The target is a GNAT family acetyltransferase from Desulfobaculum bizertense, or possibly one domain of it.

Target sequence: MSEQEHYVIRPALPRDIPVLIAMFNRTMPLVYKGIVPDELFPERLGIIATTLWREWTFVSVLHRATPGEALSLAEPPEHRGCGDPDGVGGLVHIVNDSHIGLLWLDDAFRGHGCGASLLDFAERHIAGTGHEEATLEVYAENTEAVKFYKHKGWKVSRRYVGEVGALVLAMHKELAG

Starting minibinder sequence: MVFRSIDEDEDEDIKEFVRILIEMMKRQKKKGGEFSKEDLEELLKFMMDYQKKYPEPFKRKRR

Modelled complex:
Amino acid sequence: MSEQEHYVIRPALPRDIPVLIAMFNRTMPLVYKGIVPDELFPERLGIIATTLWREWTFVSVLHRATPGEALSLAEPPEHRGCGDPDGVGGLVHIVNDSHIGLLWLDDAFRGHGCGASLLDFAERHIAGTGHEEATLEVYAENTEAVKFYKHKGWKVSRRYVGEVGALVLAMHKELAG
Amino acid sequence: MVFRSIDEDEDEDIKEFVRILIEMMKRQKKKGGEFSKEDLEELLKFMMDYQKKYPEPFKRKRR
Repeated sequence: MSEQEHYVIRPALPRDIPVLIAMFNRTMPLVYKGIVPDELFPERLGIIATTLWREWTFVSVLHRATPGEALSLAEPPEHRGCGDPDGVGGLVHIVNDSHIGLLWLDDAFRGHGCGASLLDFAERHIAGTGHEEATLEVYAENTEAVKFYKHKGWKVSRRYVGEVGALVLAMHKELAG
Repeated sequence: MVFRSIDEDEDEDIKEFVRILIEMMKRQKKKGGEFSKEDLEELLKFMMDYQKKYPEPFKRKRR
């Protein structure tokens, strides 16, 4: 019943992208502290921002809403204040209908099942396109993320050293049709 | 975190977008804190202007 914790996943709009870039600029250094050298963050943000900008139609955002706003959010996004920075707190980017390129949650949105909601959404979307397997990559030293994916049934398929010198885990999950 | 993009970093508009973003990061680092509303509007304007040139997001060949 709890109407206090209403979250909606919806397609991204162009006006969401700068907000998401700002979210990454704030949170990425905290998440990757000790994994990615600080000097590389401008370049990393540039890559993420370019990806979000070029592929915004393949991005979905997670938005906090009140019960009344849940009805309003059913309307076309361009007609609502869905661009409210306080409302958007997560995203998922699906590549080639089979690969999770980005799955990210603002710190303030943790502890409400939002990460699981985004991952479940992505898995269902990928399965809905007919793919039997989903893939993603995560830095091995991002131990919280690795634990989360393993808990959700994802398995490591390959390990390699990425462009920034950090160990990357390629993970996959077989999808139930 | 994933690298999935094609090698299209030769796109001059994309290079300019990244240049603008890096300058914003330098300004934000100097001041401390978040990107300003003006920064967000500048990024949005660039994206909307680009969208006018290319009305559809990057088209992908079917696989």

All structures and binding effects described here are predicted by computation, and none is measured.

## Variant 1

Leu40Lys with Gln51His leaves predicted affinity about the same, so the starting design remains the parent sequence. Both positions lie in the binder's second helix. Lys40 keeps the leucine's contact with target Pro18, presumably through its hydrocarbon stem. Gln51 only grazes target Pro14 and Trp56, whereas His51 rests against Trp53 and Trp56 and hydrogen-bonds to the Trp53 backbone, without net benefit.

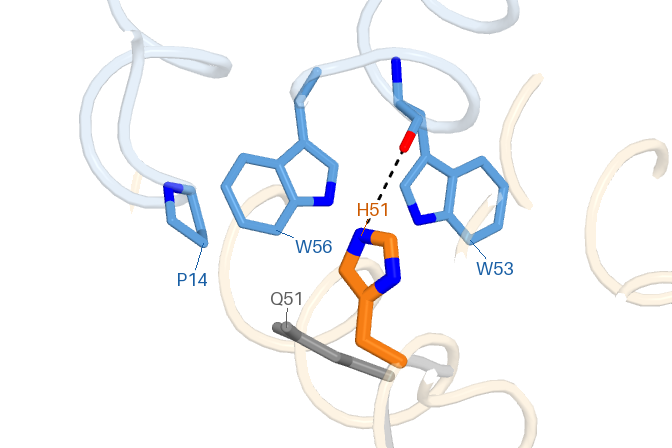
Gln51His near target Pro14, Trp53 and Trp56, with the old side chain gray, the new one orange and target residues blue. Throughout, dashed lines are the polar contacts of just the one model drawn; only those that persist from model to model count as bonds in the text.

## Variant 2

With Leu43Gln and Phe46Asn, the binder is far less likely to bind, by the model. In the parent's second helix, Leu43 covers target Pro18 and Phe46 meets target Trp53. The variant cannot be placed reliably, probably because polar amides are poor partners for these nonpolar rings.

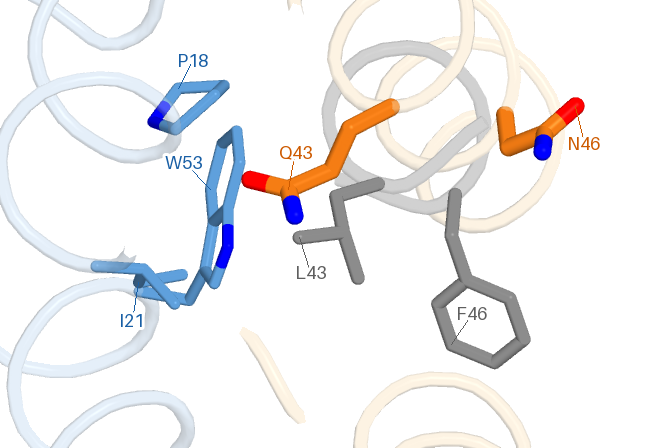
Leu43Gln and Phe46Asn with target Pro18, Ile21 and Trp53.

## Variant 3

Phe3Gln and Met47Tyr together lower predicted affinity. Phe3, in the binder's N-terminal loop, originally lies against target Arg44, while Met47 in the second helix fits among target Pro14, Ile17, Pro18 and Trp53. The new arrangement is uncertain. A rigid tyrosine may fit less well than flexible methionine, though losing the Phe3 ring could also matter.

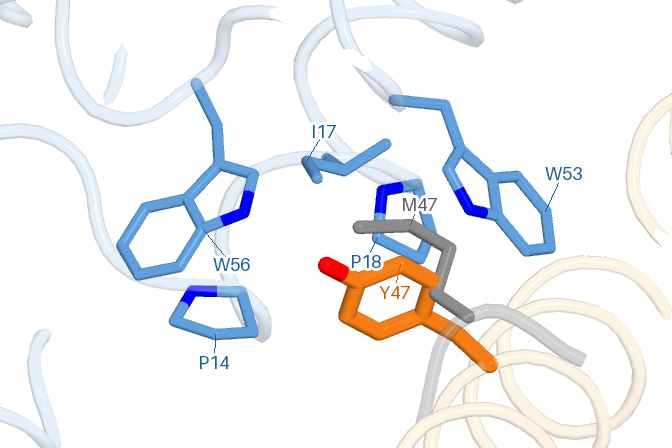
Met47Tyr among target Pro14, Ile17, Pro18, Trp53 and Trp56.

## Variant 4

For Ile20Lys with Leu44Met, predicted affinity is lower. Binder Ile20, in the first helix, has no consistent target partner, while Leu44 touches target Arg15 and Pro18. No dependable complex emerges, so the contacts cannot separate an effect on the binder's fold from one at the interface.

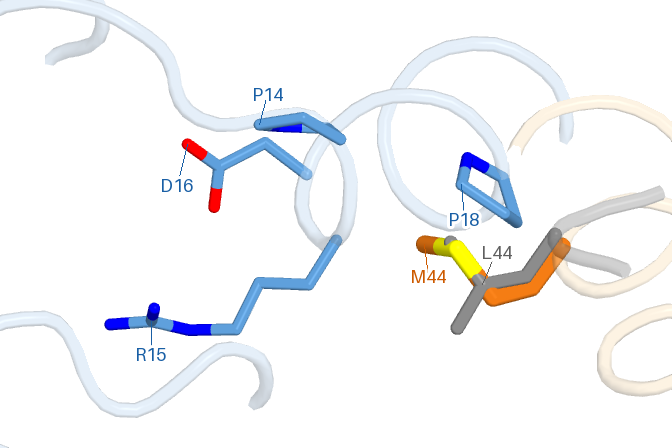
Leu44Met beside target Pro14, Arg15, Asp16 and Pro18.

## Variant 5

Glu34Lys and Leu44Gln make binding much less likely in the model, which finds no convincing placement. The parent's Glu34, in the loop between the first two helices, forms a salt bridge with target Arg26, which lysine would be expected to repel. Glutamine also puts a polar group where Leu44 meets target Arg15 and Pro18.

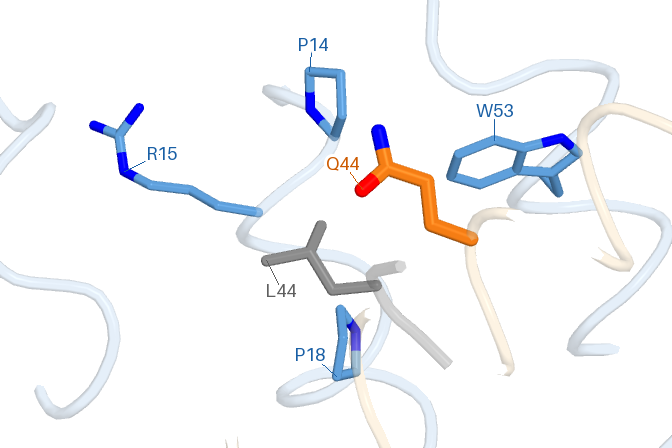
Leu44Gln with target Pro14, Arg15, Pro18 and Trp53.

## Variant 6

Ser5Gly with Leu40Lys gives higher predicted affinity and becomes the parent sequence. Binder position 5 has no lasting target contact before or after, and position 40 stays against target Pro18. The binder shifts, bringing its Phe3 onto target Thr50, Thr51 and Arg54, while its Ile14 leaves Trp53 and Arg54. Glycine may free the N-terminal loop to rearrange, but neither mutation is tested alone.

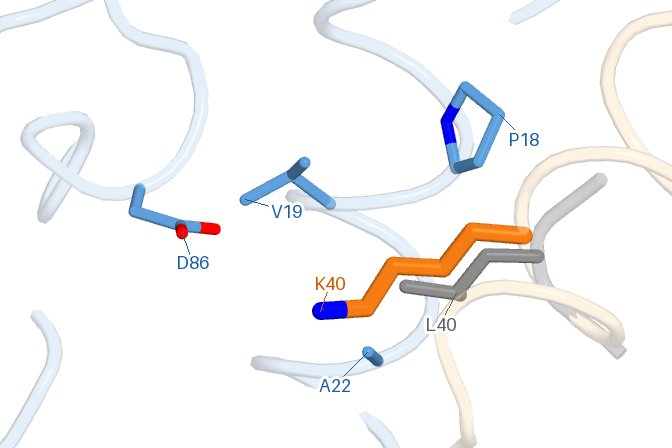
Leu40Lys near target Pro18, Val19, Ala22 and Asp86.

## Variant 7

Phe3Tyr plus Phe17Leu lowers predicted affinity sharply. The binder moves, and Tyr3 settles among target residues including Ile47, Ile48 and Leu102, with hydrogen bonds to His93 and Arg44. In the first helix, Phe17 lies against target Ala49 and Trp53, but the smaller leucine only brushes Ala49 and Thr50. Salt bridges from binder Glu10 and Arg60 to target Arg54 and Glu55 also disappear. These losses may outweigh the tyrosine's new contacts.

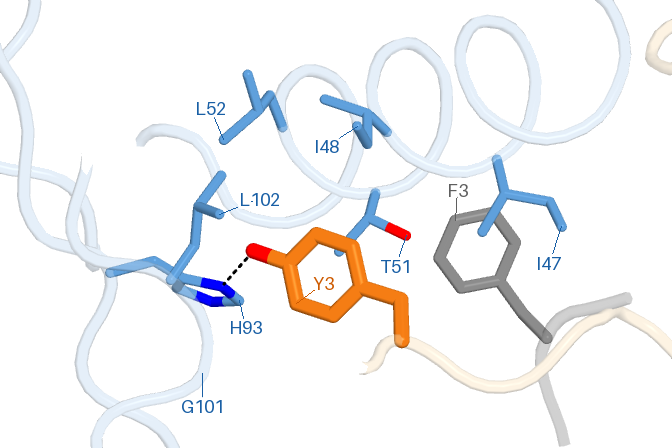
Phe3Tyr with target Ile47, Ile48, Thr51, His93 and Leu102, with the old binder overlaid on the new pose.

## Variant 8

Val18Thr and Pro57Ser leave predicted affinity essentially unchanged and are not kept. Binder Val18 contacts target Gly46, whereas threonine just reaches Thr50. In the third helix, serine gives up the proline's faint contact with target Arg54. A new hydrogen bond from binder Gln51 to target Trp56 may offset packing lost elsewhere.

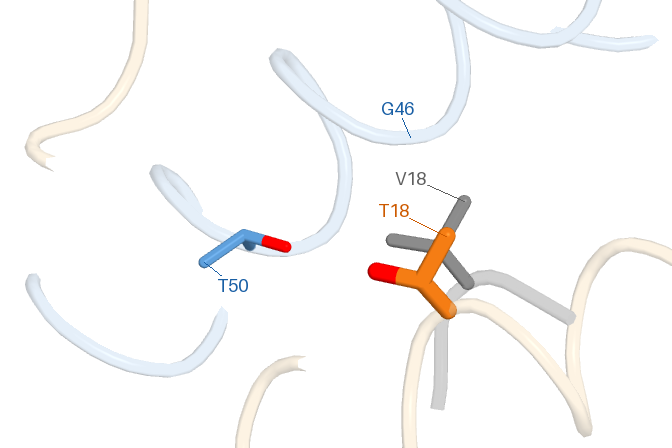
Val18Thr beside target Gly46 and Thr50.

## Variant 9

With Leu21Phe and Arg60Asn, predicted affinity is far lower. In a shifted complex, binder Phe21 retains the leucine's contacts with target Ile21 and Leu45 and adds Gly46 and Ala49. In the third helix, Asn60 loses the arginine's salt bridge to target Glu55 and its contact with Phe58. Either that loss or the bulkier ring could be responsible.

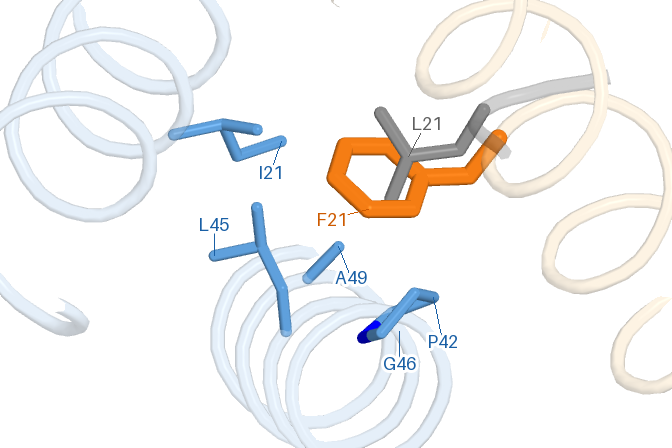
Leu21Phe among target Ile21, Pro42, Leu45, Gly46 and Ala49.

## Variant 10

Glu34Asp with Gln51His is more likely to bind, by the model, and both mutations enter the parent sequence. The shorter Asp34 preserves the salt bridge to target Arg26 and also packs against it. His51 replaces a marginal contact with target Trp56 with a hydrogen bond to Trp53. As the binder repositions, its Met1 and Phe35 reach target Leu102 and Ile21, respectively. Gln51His also appears in the neutral variant 1, so any benefit from it may depend on context.

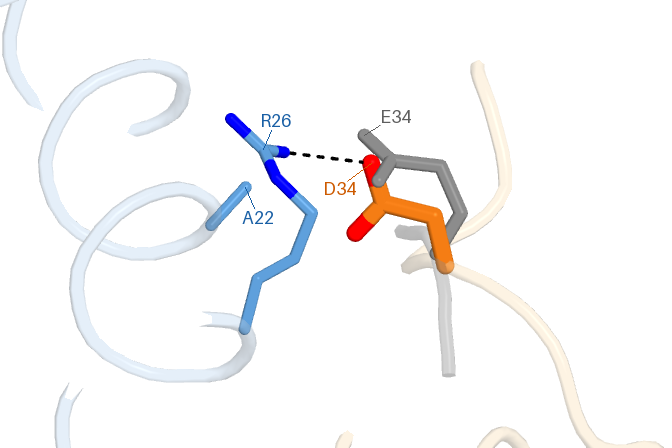
Glu34Asp with target Ala22 and Arg26.

## Variant 11

Leu21Lys and Asp34Pro bring a large drop in predicted affinity, leaving the binder's position unresolved. Binder Leu21 sits loosely by target Ile21, Leu45, Gly46 and Ala49, a nonpolar patch unlikely to suit a charge. Proline removes the acid that pairs with target Arg26 and may also distort the loop.

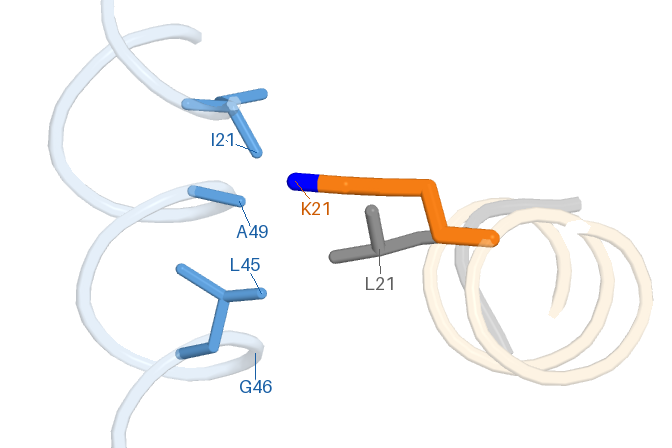
Leu21Lys near target Ile21, Leu45, Gly46 and Ala49, with the variant overlaid on the earlier design's pose.

## Variant 12

Lys40Glu with Leu44Phe is less likely to bind, according to the model. Glu40 still touches target Pro18, and Phe44 extends the leucine's contact with target Arg15 to Pro14 and Pro18. However, the binder shifts, and its Met1, Ile14 and Phe35 lose target Leu102, Trp53 and Ile21, respectively. The larger ring or the charge reversal may unsettle the wider fit.

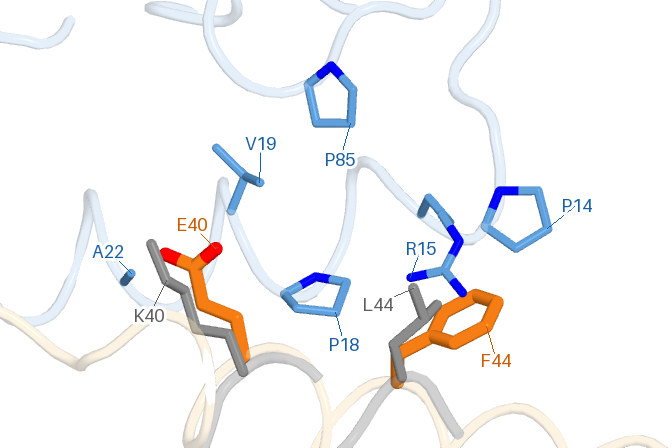
Leu44Phe and Lys40Glu with target Pro14, Arg15, Pro18 and Val19.

## Variant 13

Tyr50Met and Arg62Met reduce predicted affinity. Met50, in the second helix, keeps the tyrosine's contact with target Trp53, although without an aromatic ring. In the binder's tail, Arg62 lies against target Asn96, while methionine only skims Phe58. The accompanying shift separates binder Phe46 from Trp53, so poorer coverage of that tryptophan may contribute.

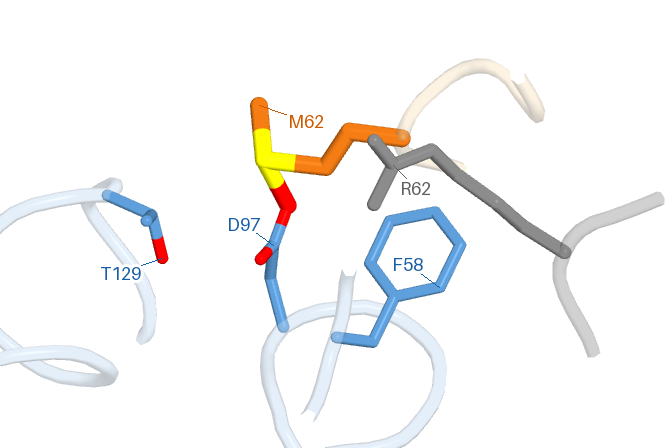
Arg62Met near target Phe58, Asp97 and Thr129, with the old binder overlaid on the new pose.

## Variant 14

For Met47Tyr with His51Phe, predicted affinity is much lower, and no reliable complex is obtained. Phenylalanine cannot reproduce the histidine's hydrogen bond to target Trp53, and tyrosine may crowd the methionine's site among target Pro14, Ile17, Pro18 and Trp53. Both variants carrying Met47Tyr fare worse, which suggests a preference for methionine without isolating it.

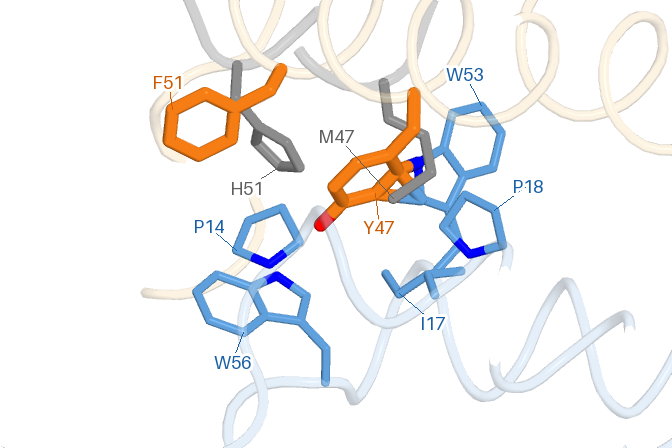
Met47Tyr and His51Phe with target Pro14, Ile17, Pro18, Trp53 and Trp56.

## Variant 15

Gln28Arg and Lys29Met raise predicted affinity and are carried into the parent sequence. Both lie in the first helix. Arg28 gives up the glutamine's hydrogen bond to target Asn25. Lys29 has no regular partner, whereas Met29 nestles against target Phe41, Pro42 and Leu45, a hydrophobic patch that plausibly favors an uncharged side chain. Binder Phe3, Arg4 and Gly5 also gain hydrogen bonds to target Tyr139, Tyr160 and Glu163, respectively, so the improvement may have several sources.

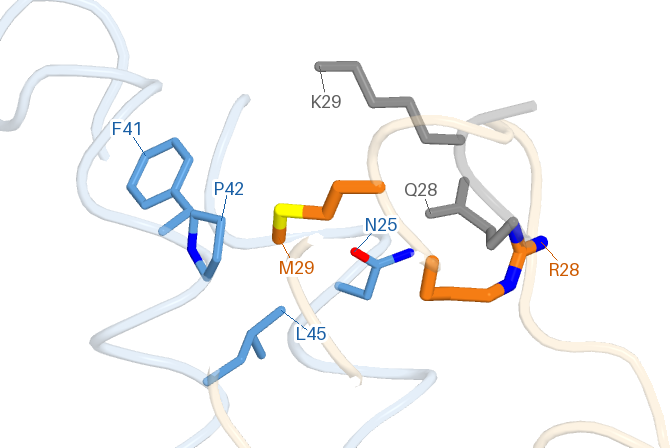
Lys29Met and Gln28Arg with target Asn25, Phe41, Pro42 and Leu45.

## Variant 16

With Glu10Asp and Arg62His, the model finds binding far less likely. The binder's loop residue Glu10 forms a salt bridge with target Arg54 that aspartate loses, perhaps because it is too short. Position 62 has no stable target contact in either design. The binder also shifts and loses its N-terminal hydrogen bonds to target Tyr139, Tyr160 and Glu163.

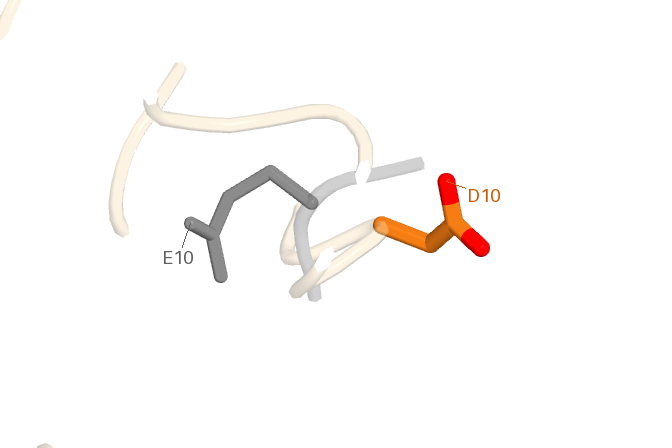
Glu10Asp with the old binder overlaid on the new pose and no target residue close enough to be drawn.

## Best design and target preferences

Variant 15 is the best design overall, with a confidently modelled interface and far higher predicted affinity than the start. It carries Ser5Gly, Gln28Arg, Lys29Met, Glu34Asp, Leu40Lys and Gln51His.

Final sequence: MVFRGIDEDEDEDIKEFVRILIEMMKRRMKKGGDFSKEDKEELLKFMMDYHKKYPEPFKRKRR

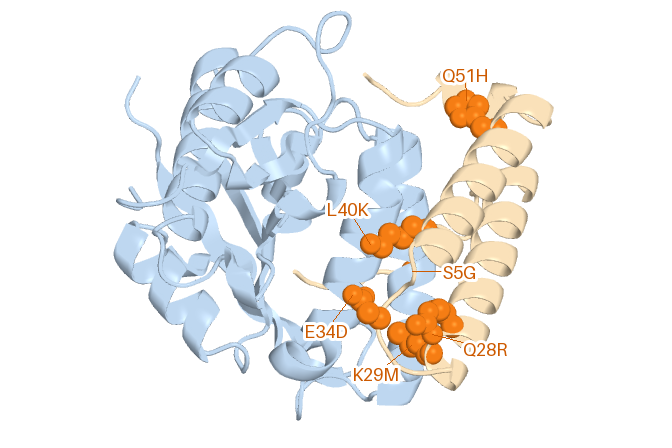
The final complex, with the target pale blue, the binder pale orange and side chains that differ from the start as orange spheres.

Because mutations come in pairs, preferences at single positions are inferences. The predictions favor a largely hydrophobic binding face. Binder Leu43, Leu44 and Met47 cover the area around target Pro18, while aromatic Phe17 and hydrogen-bonding His51 engage target Trp53. Binder Met25 and Met29 supply flexible nonpolar side chains to target Pro42 and Leu45, with binder Leu21 against target Ala49.

Around this face, the predictions favor acids opposite target arginines: binder Asp34 for Arg26 and the longer Glu10 for Arg54. They also favor an N-terminal loop that contains Phe3 and Gly5 and hydrogen-bonds to target Tyr139, Tyr160 and Glu163. They argue against polar or charged replacements at binder positions 21, 43, 44 and 46, bulky rings at 21, 44 and 47, a smaller side chain at 17, and loss of the acid at 34.